Nanobody mutations against a RelE/ParE family toxin

The target is a type II toxin-antitoxin system RelE/ParE family toxin, possibly just one domain of it.

Target sequence: MEVFRMTIKDDIKAINKDIFEAKNWEQMVQRTKYWVVKLKNIYPDYNFKTYFKPLRDRNIIFIDYKVKGVY

Starting nanobody, numbered sequentially along the chain: EVQLVESGGGLVQAGESLRLSCAASGSTLDITMWGWYRQPPGKQREGVAAIRLLGRTKYAESVKGRFAISKANAKNTVYLQMNSLRPEDTAVYYCKVEMSRSSYWGQGTQVTVSS

A model of the two together, with the target as the first chain:
């Protein structure tokens, strides 16, 4: 039954929200490091990259993904 | 490979509560979702509740507000708290775990709710 189906897209969206909601830079970095390691274990066919984005009130990090061997 | 053992099923009266447990052993590091499914007598297996990364939960509409899924990561165990049970909740309840390329089912535990 497919009622609970989720995709890597859904997971990445939730993970980036968790990273965005970090209270300070140190927590944001710690959450990002944690999730990159976990995502590599969960999705071995994907590569993950982290990106830095400056905002007016603070800097943020987010993770994006790409299927291995596909360009 | 993951092995799943369900427990906590039984016979109860309508309005009572049960708590199901599902303990996982084996290679559990890459589990993406823990779920509970049920198969009522003479019906297809249906989803009941699931818990995913960051504790995100989903519930079948028929159980929202009555059932609660939770996970104890240190014990590799997922729970289903079933409150305000109804006769229509009678089913064999199955634990399922999903990984990136595989899934595993438990053997099931019978829940019978009498009026």

All structures and binding effects here are computed predictions, not experimental findings.

1. The first candidate is R56→K/R101→E. In the starting nanobody, our initial baseline, R56 in CDR2 forms a salt bridge with target D11 and rests against A14, while R101 in CDR3 pairs with target D45. The variant is predicted to bind worse, so the baseline stays. No reliable binding pose emerges. Putting glutamate opposite D45 could turn attraction into repulsion, but the two mutations arrive together and neither can be singled out.

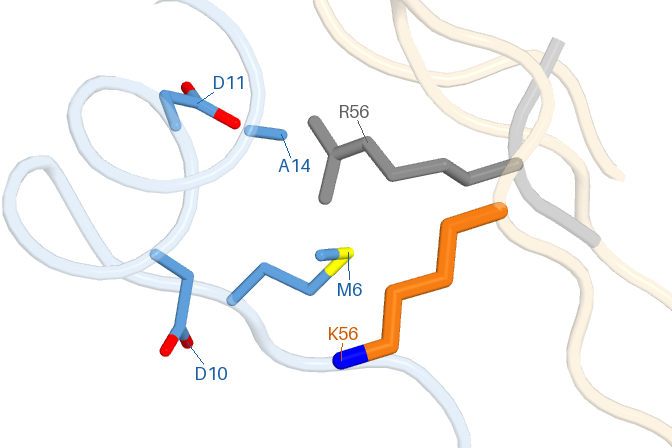
R56→K beside target M6, D10, D11 and A14, with the old side chain gray, the new one orange and target residues blue. Only one of the repeated predictions is pictured each time, with dashes for its possible hydrogen bonds; a bond that most other predictions lack is treated as absent in the text.

2. Next is L53→K/L54→Y, both in CDR2. L53 lies against target D11 and I42, and L54 against target A14, I15, D18 and W35. In silico, the pair should lower affinity, and it is dropped. The complex has no dependable pose to inspect. This helical part of the target is largely hydrophobic, so a charged lysine or a bulky tyrosine may be hard to accommodate.

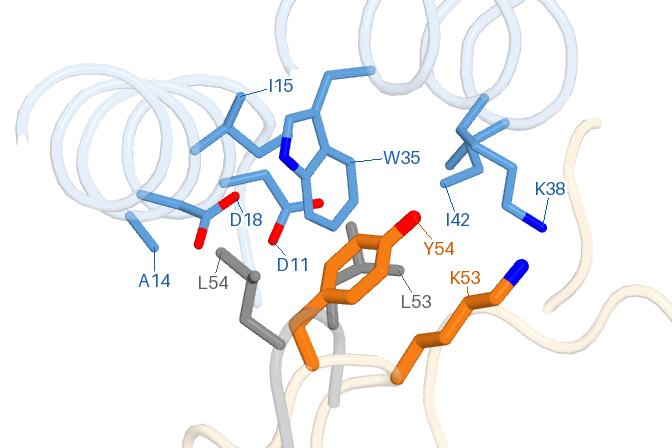
L53→K and L54→Y near target D11, I15, W35 and I42.

3. T32→K/L53→F/K58→E spans two loops. T32 in CDR1 touches target I42, L53 touches target D11 and I42, and K58 in CDR2 lies across target F4 and M6. Given these mutations, the nanobody is expected to bind far better, and this becomes the baseline. K32 adds a contact with target Y43, and F53 extends to target I15 and W35. E58 keeps the old packing and hydrogen-bonds to the target backbone at R5 and M6. Elsewhere, binder D30 gains a salt bridge with target K38, binder R52 bonds to the M6 backbone, and binder L54 trades A14 and D18 for D11. Fuller hydrophobic packing and extra polar contacts plausibly both help, though the credit belongs to the set.

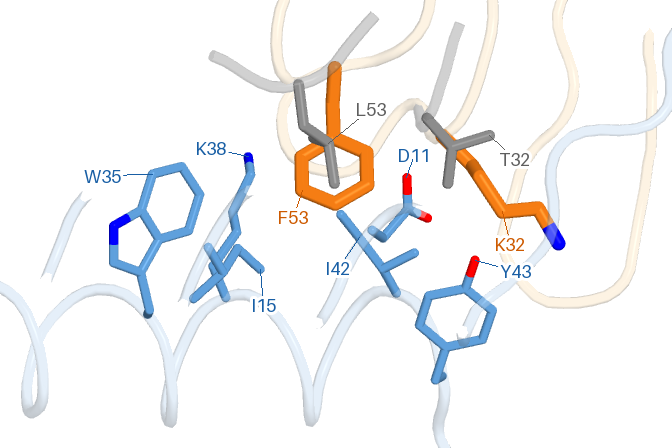
L53→F and T32→K among target I15, W35, I42 and Y43.

4. In L54→D/S100→A, the outgoing leucine contacts target D11, I15 and W35, and the CDR3 serine contacts target I42 and P44. With both mutations in the sequence, predicted affinity is higher, and both carry forward. A100 keeps the serine's partners, which may suit its nonpolar methyl group. D54 retains W35 but puts a negative charge near D11. Binder D30 gains a hydrogen bond to target N41, while E58 loses its bond to M6. The contacts don't clearly explain the gain.

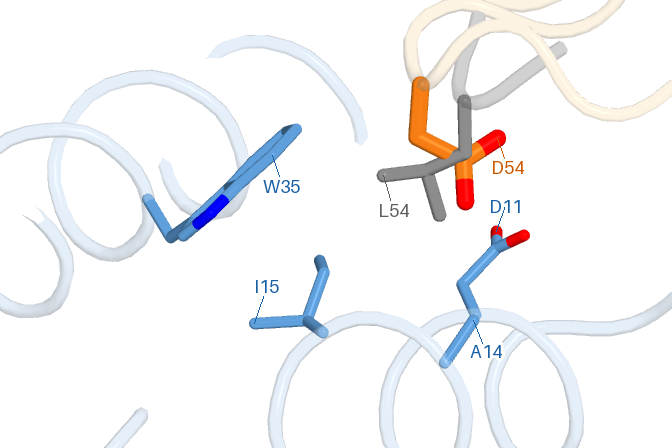
L54→D with target D11, A14, I15 and W35.

5. M33→V/R101→N changes the CDR1 methionine that touches target F4 and the arginine that meets target P44 and D45. This variant probably binds worse in the model, and the baseline holds. V33 makes no consistent target contact, N101 only grazes P44, and binder E58 loses its bond to the R5 backbone. Both replacements are shorter and asparagine is uncharged, so lost reach and the missing salt bridge are likely causes.

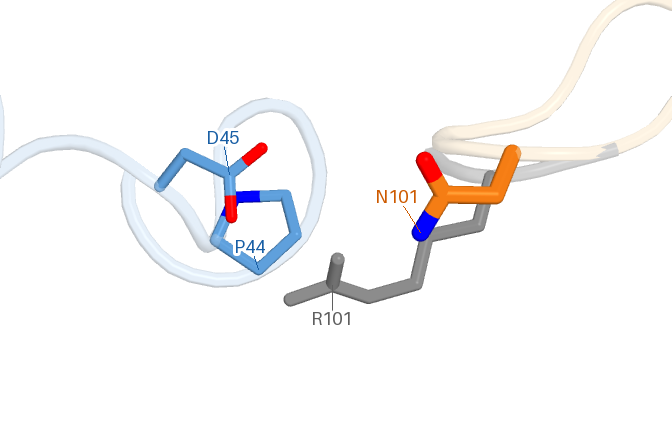
R101→N next to target P44 and D45.

6. Now take F53→W/E58→D. F53 sits among target D11, I15, W35 and I42, and E58 covers target F4 and M6 while bonding to the R5 backbone. Computationally, the mutations should cut affinity sharply, so they are discarded. The model finds no convincing pose. Tryptophan may be too large for the space, or aspartate too short to cover the same surface.

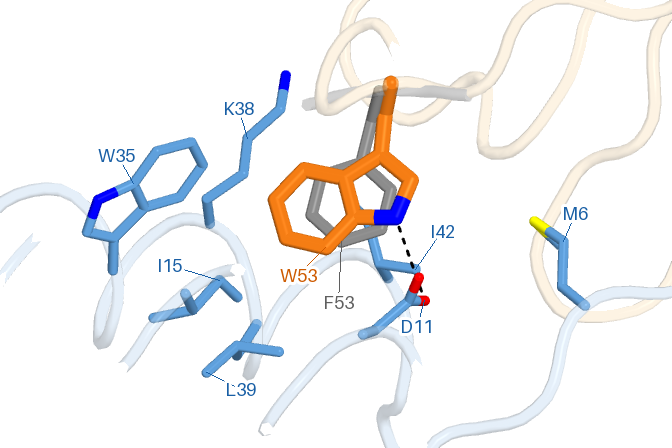
F53→W surrounded by target D11, I15, W35, L39 and I42.

7. R52→F/F53→N alters neighboring CDR2 positions. R52 lies against target M6, forms a salt bridge with D11 and hydrogen-bonds to Y43, while F53 occupies the patch around target I15, W35 and I42. If the nanobody takes both, it is predicted to bind far worse, and the baseline stands. No clear pose results. The pair removes a charge beside D11 and puts a small polar group into hydrophobic surroundings, and either could be costly.

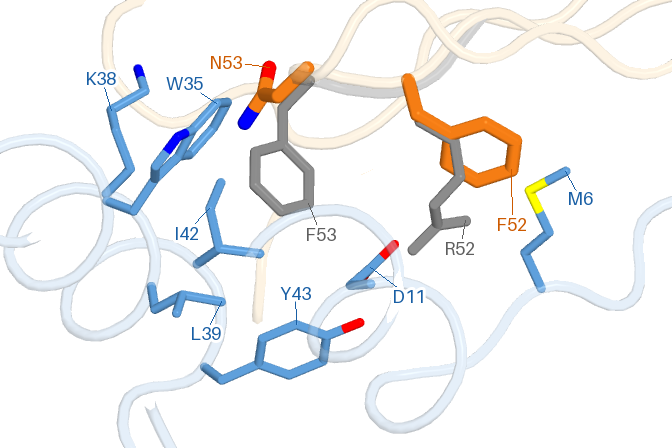
R52→F and F53→N, overlaid on the baseline pose, near target M6, D11, W35, I42 and Y43.

8. F53→M is a single mutation of the ring that contacts target D11, I15, W35 and I42. Once it is in place, computed affinity is much lower, so phenylalanine stays. M53 keeps D11 and I42 but loses I15 and W35. Binder D30, K32 and M33 pick up some packing, but R52 loses its links to target D11 and Y43, and R56 leaves M6. Hydrophobicity alone seems insufficient here: the flat, rigid ring probably fills the site and helps position its neighbors.

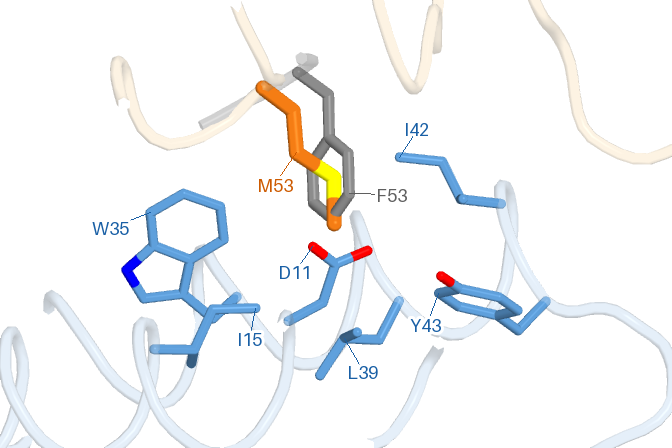
F53→M with target D11, I15, W35, L39, I42 and Y43.

9. A50→F mutates a CDR2 residue that sits against target F4. The variant is expected to bind far worse and is not kept. F50 still touches F4, but the nanobody's framework Y37 no longer does, and E58 loses its bond to the target's R5 backbone. The small alanine probably leaves room for F4 to settle in, while a ring crowds it.

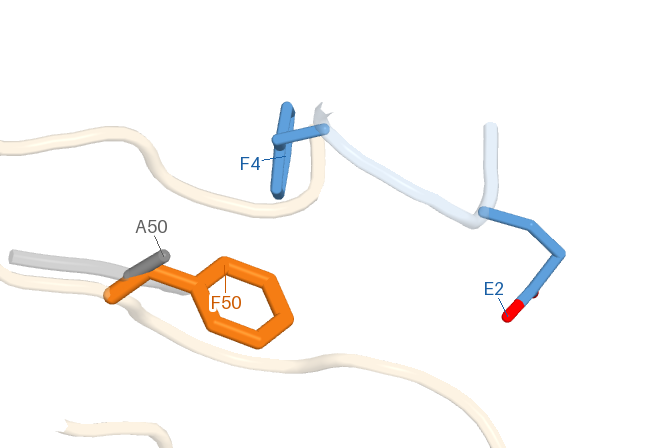
A50→F beside target E2 and F4.

10. E58→Y replaces the glutamate that lies over target F4 and M6 and bonds to the R5 backbone. In silico, this should leave affinity about the same, and the baseline keeps E58. Tyrosine preserves the packing without the hydrogen bond. Binder R56 also loses M6, and binder D54 is no longer close to the like charge of target D11. Either that bond is worth little, or the ring's packing and the eased repulsion make up for it.

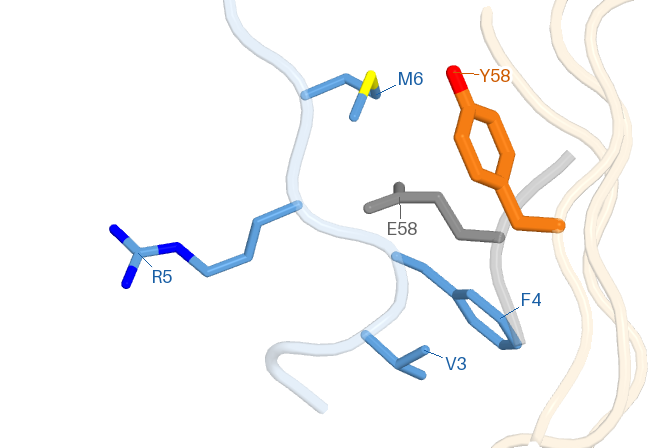
E58→Y along target V3, F4, R5 and M6.

11. The next candidate is D30→N/M33→L/R52→Y. D30 in CDR1 has a salt bridge to target K38 and a hydrogen bond to N41, M33 touches target F4, and R52 engages target M6, D11 and Y43. With all three mutations, the nanobody is predicted to bind far worse, so none is adopted. There is no trustworthy pose. Two salt bridges are given up at once, a plausible cause, though this candidate cannot apportion the damage.

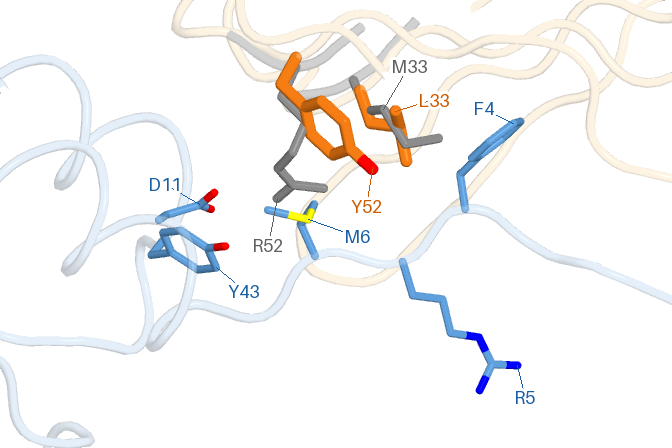
R52→Y and M33→L near target F4, M6, D11 and Y43.

12. R52→Y alone tests the arginine's contacts with target M6, D11 and Y43. With tyrosine there, modelled affinity is far lower, and R52 stays. Again the model cannot settle on a pose, so this mutation is enough to account for the previous result. Tyrosine can pack and hydrogen-bond, but it presumably cannot replace a long, positively charged side chain that reaches both D11 and Y43.

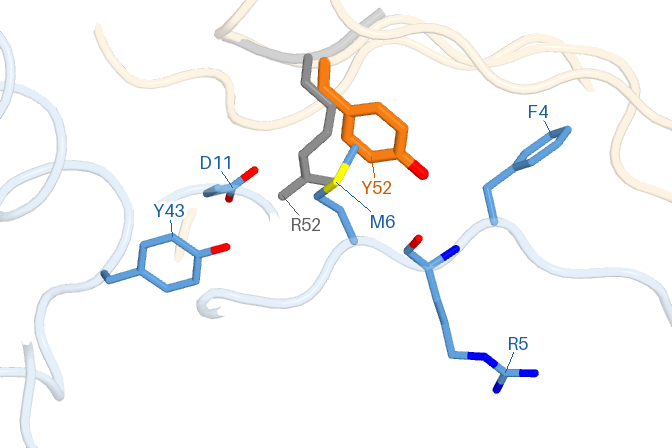
R52→Y facing target M6, D11 and Y43.

13. D30→F/I31→L changes adjacent CDR1 residues. D30 interacts with target K38 and N41, while I31 only brushes target I42. The variant is predicted to bind worse, leaving the baseline unchanged. F30 rests against N41 with neither the salt bridge nor the hydrogen bond, and L31 remains marginal. The lost polar contacts are the likelier explanation, though the mutations are not tested separately.

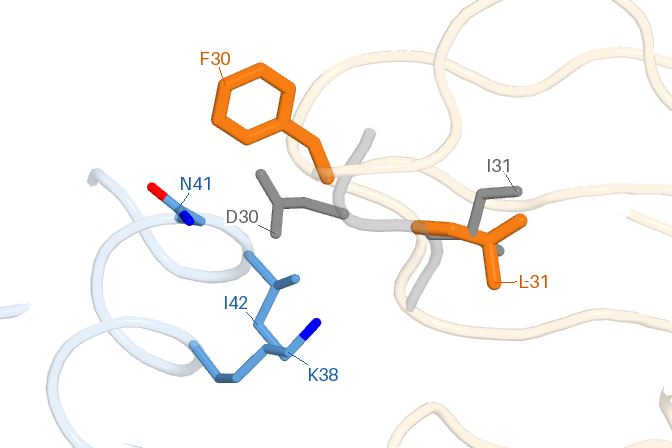
D30→F and I31→L by target K38, N41 and I42.

14. K32→Y/A50→S/R101→Y touches all three CDRs. K32 contacts target I42 and Y43, A50 contacts target F4, and R101 contacts target P44 and D45. By computation, the set should greatly reduce affinity, and it is set aside. No credible pose is found. Losing the charge opposite D45, adding bulk at 32 or placing a hydroxyl against F4 could each contribute.

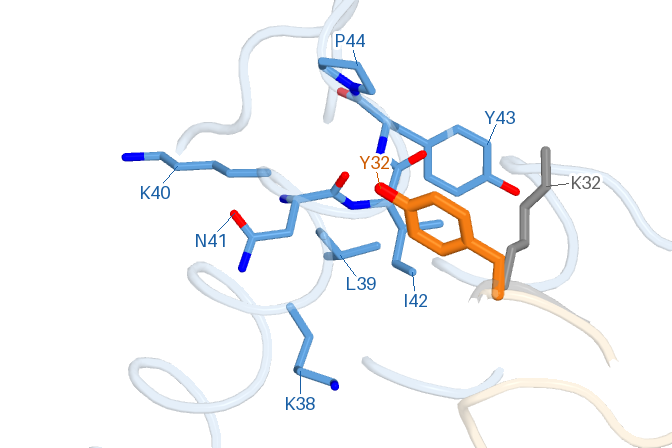
K32→Y, overlaid on the baseline pose, near target K38, N41, I42, Y43 and P44.

15. R52→M/R56→K replaces both arginines that form salt bridges with target D11. R52 also meets target M6 and Y43, and R56 meets target M6 and A14. Given this pair, the nanobody is expected to bind far worse, so the baseline remains. The pose is unresolved. Methionine offers length without charge, which fits the idea that position 52 needs arginine's polar end. The lysine's share is unknown.

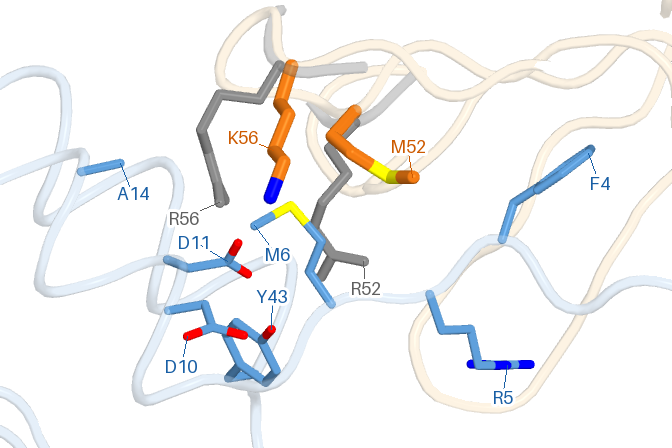
R52→M and R56→K around target M6, D11, A14 and Y43.

16. R56→T mutates just the arginine that pairs with target D11 and lies against M6 and A14. Once threonine is in, predicted affinity is much higher, and this is the new baseline. T56 touches only M6, but binder F53 gains target Y43, and binder D54 now packs against target D11 and I15. A shorter side chain may let CDR2 sit more snugly, with R52 still there to pair with D11. The salt bridge from position 56 appears dispensable.

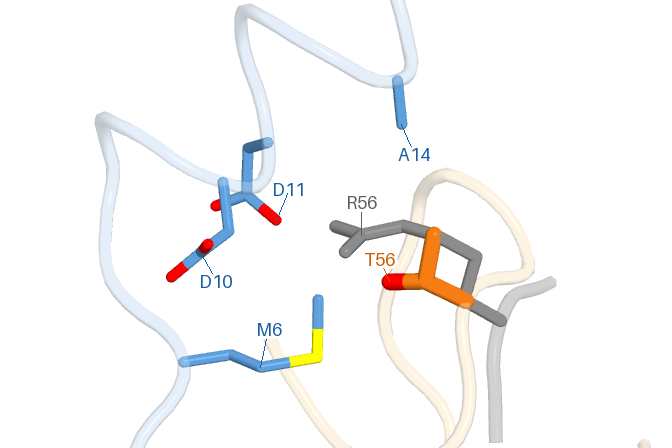
R56→T near target M6, D10, D11 and A14.

17. F53→Y adds a hydroxyl to a ring now enclosed by target D11, I15, W35, L39, I42 and Y43. The variant is predicted to bind far worse, so F53 is retained. No pose can be assigned with confidence. The mostly nonpolar pocket probably lacks either the room or a hydrogen-bonding partner for the hydroxyl.

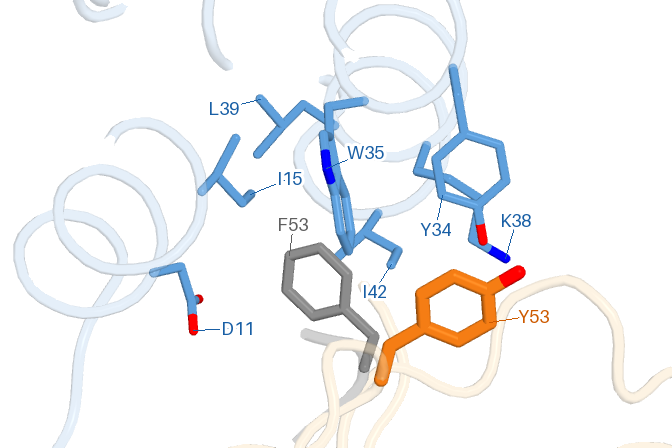
F53→Y, overlaid on the baseline pose, among target D11, I15, W35, L39 and I42.

The best design overall is candidate 16, which carries T32→K/L53→F/L54→D/R56→T/K58→E/S100→A. It has a confidently modelled interface and is predicted to bind far better than the starting nanobody.

Final sequence: EVQLVESGGGLVQAGESLRLSCAASGSTLDIKMWGWYRQPPGKQREGVAAIRFDGTTEYAESVKGRFAISKANAKNTVYLQMNSLRPEDTAVYYCKVEMARSSYWGQGTQVTVSS

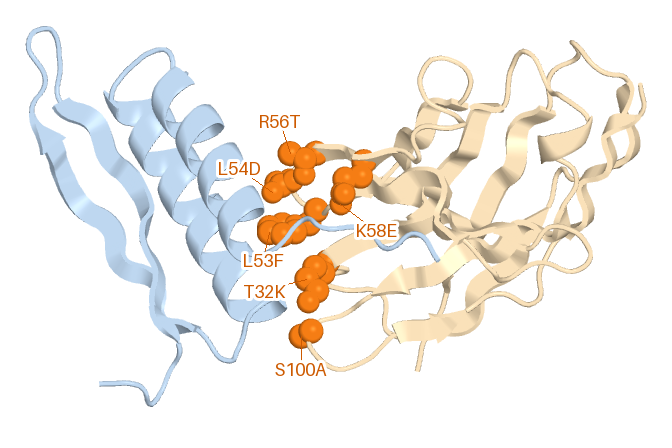
The whole final complex, with the target pale blue, the nanobody pale orange and the mutated side chains as orange spheres.

For this target, the predictions favor a CDR2 built around R52 and F53. The arginine ties together target M6, D11 and Y43, and the phenylalanine fills the pocket formed by target I15, W35, L39 and I42. Position 56 does better with a short threonine than with arginine. Around target F4, the favored arrangement is a small residue at binder position 50, supported by M33 and Y37, with either glutamate or tyrosine at 58.

At the edges, the predictions lean toward an acidic binder residue at 30 for target K38 and a basic one at 101 for target D45. That evidence comes from combined mutations, as does the case for K32, D54 and A100. The changes to avoid are removing the arginine at 52, adding bulk at 50, and replacing F53 with something more flexible or more polar, even by a single hydroxyl.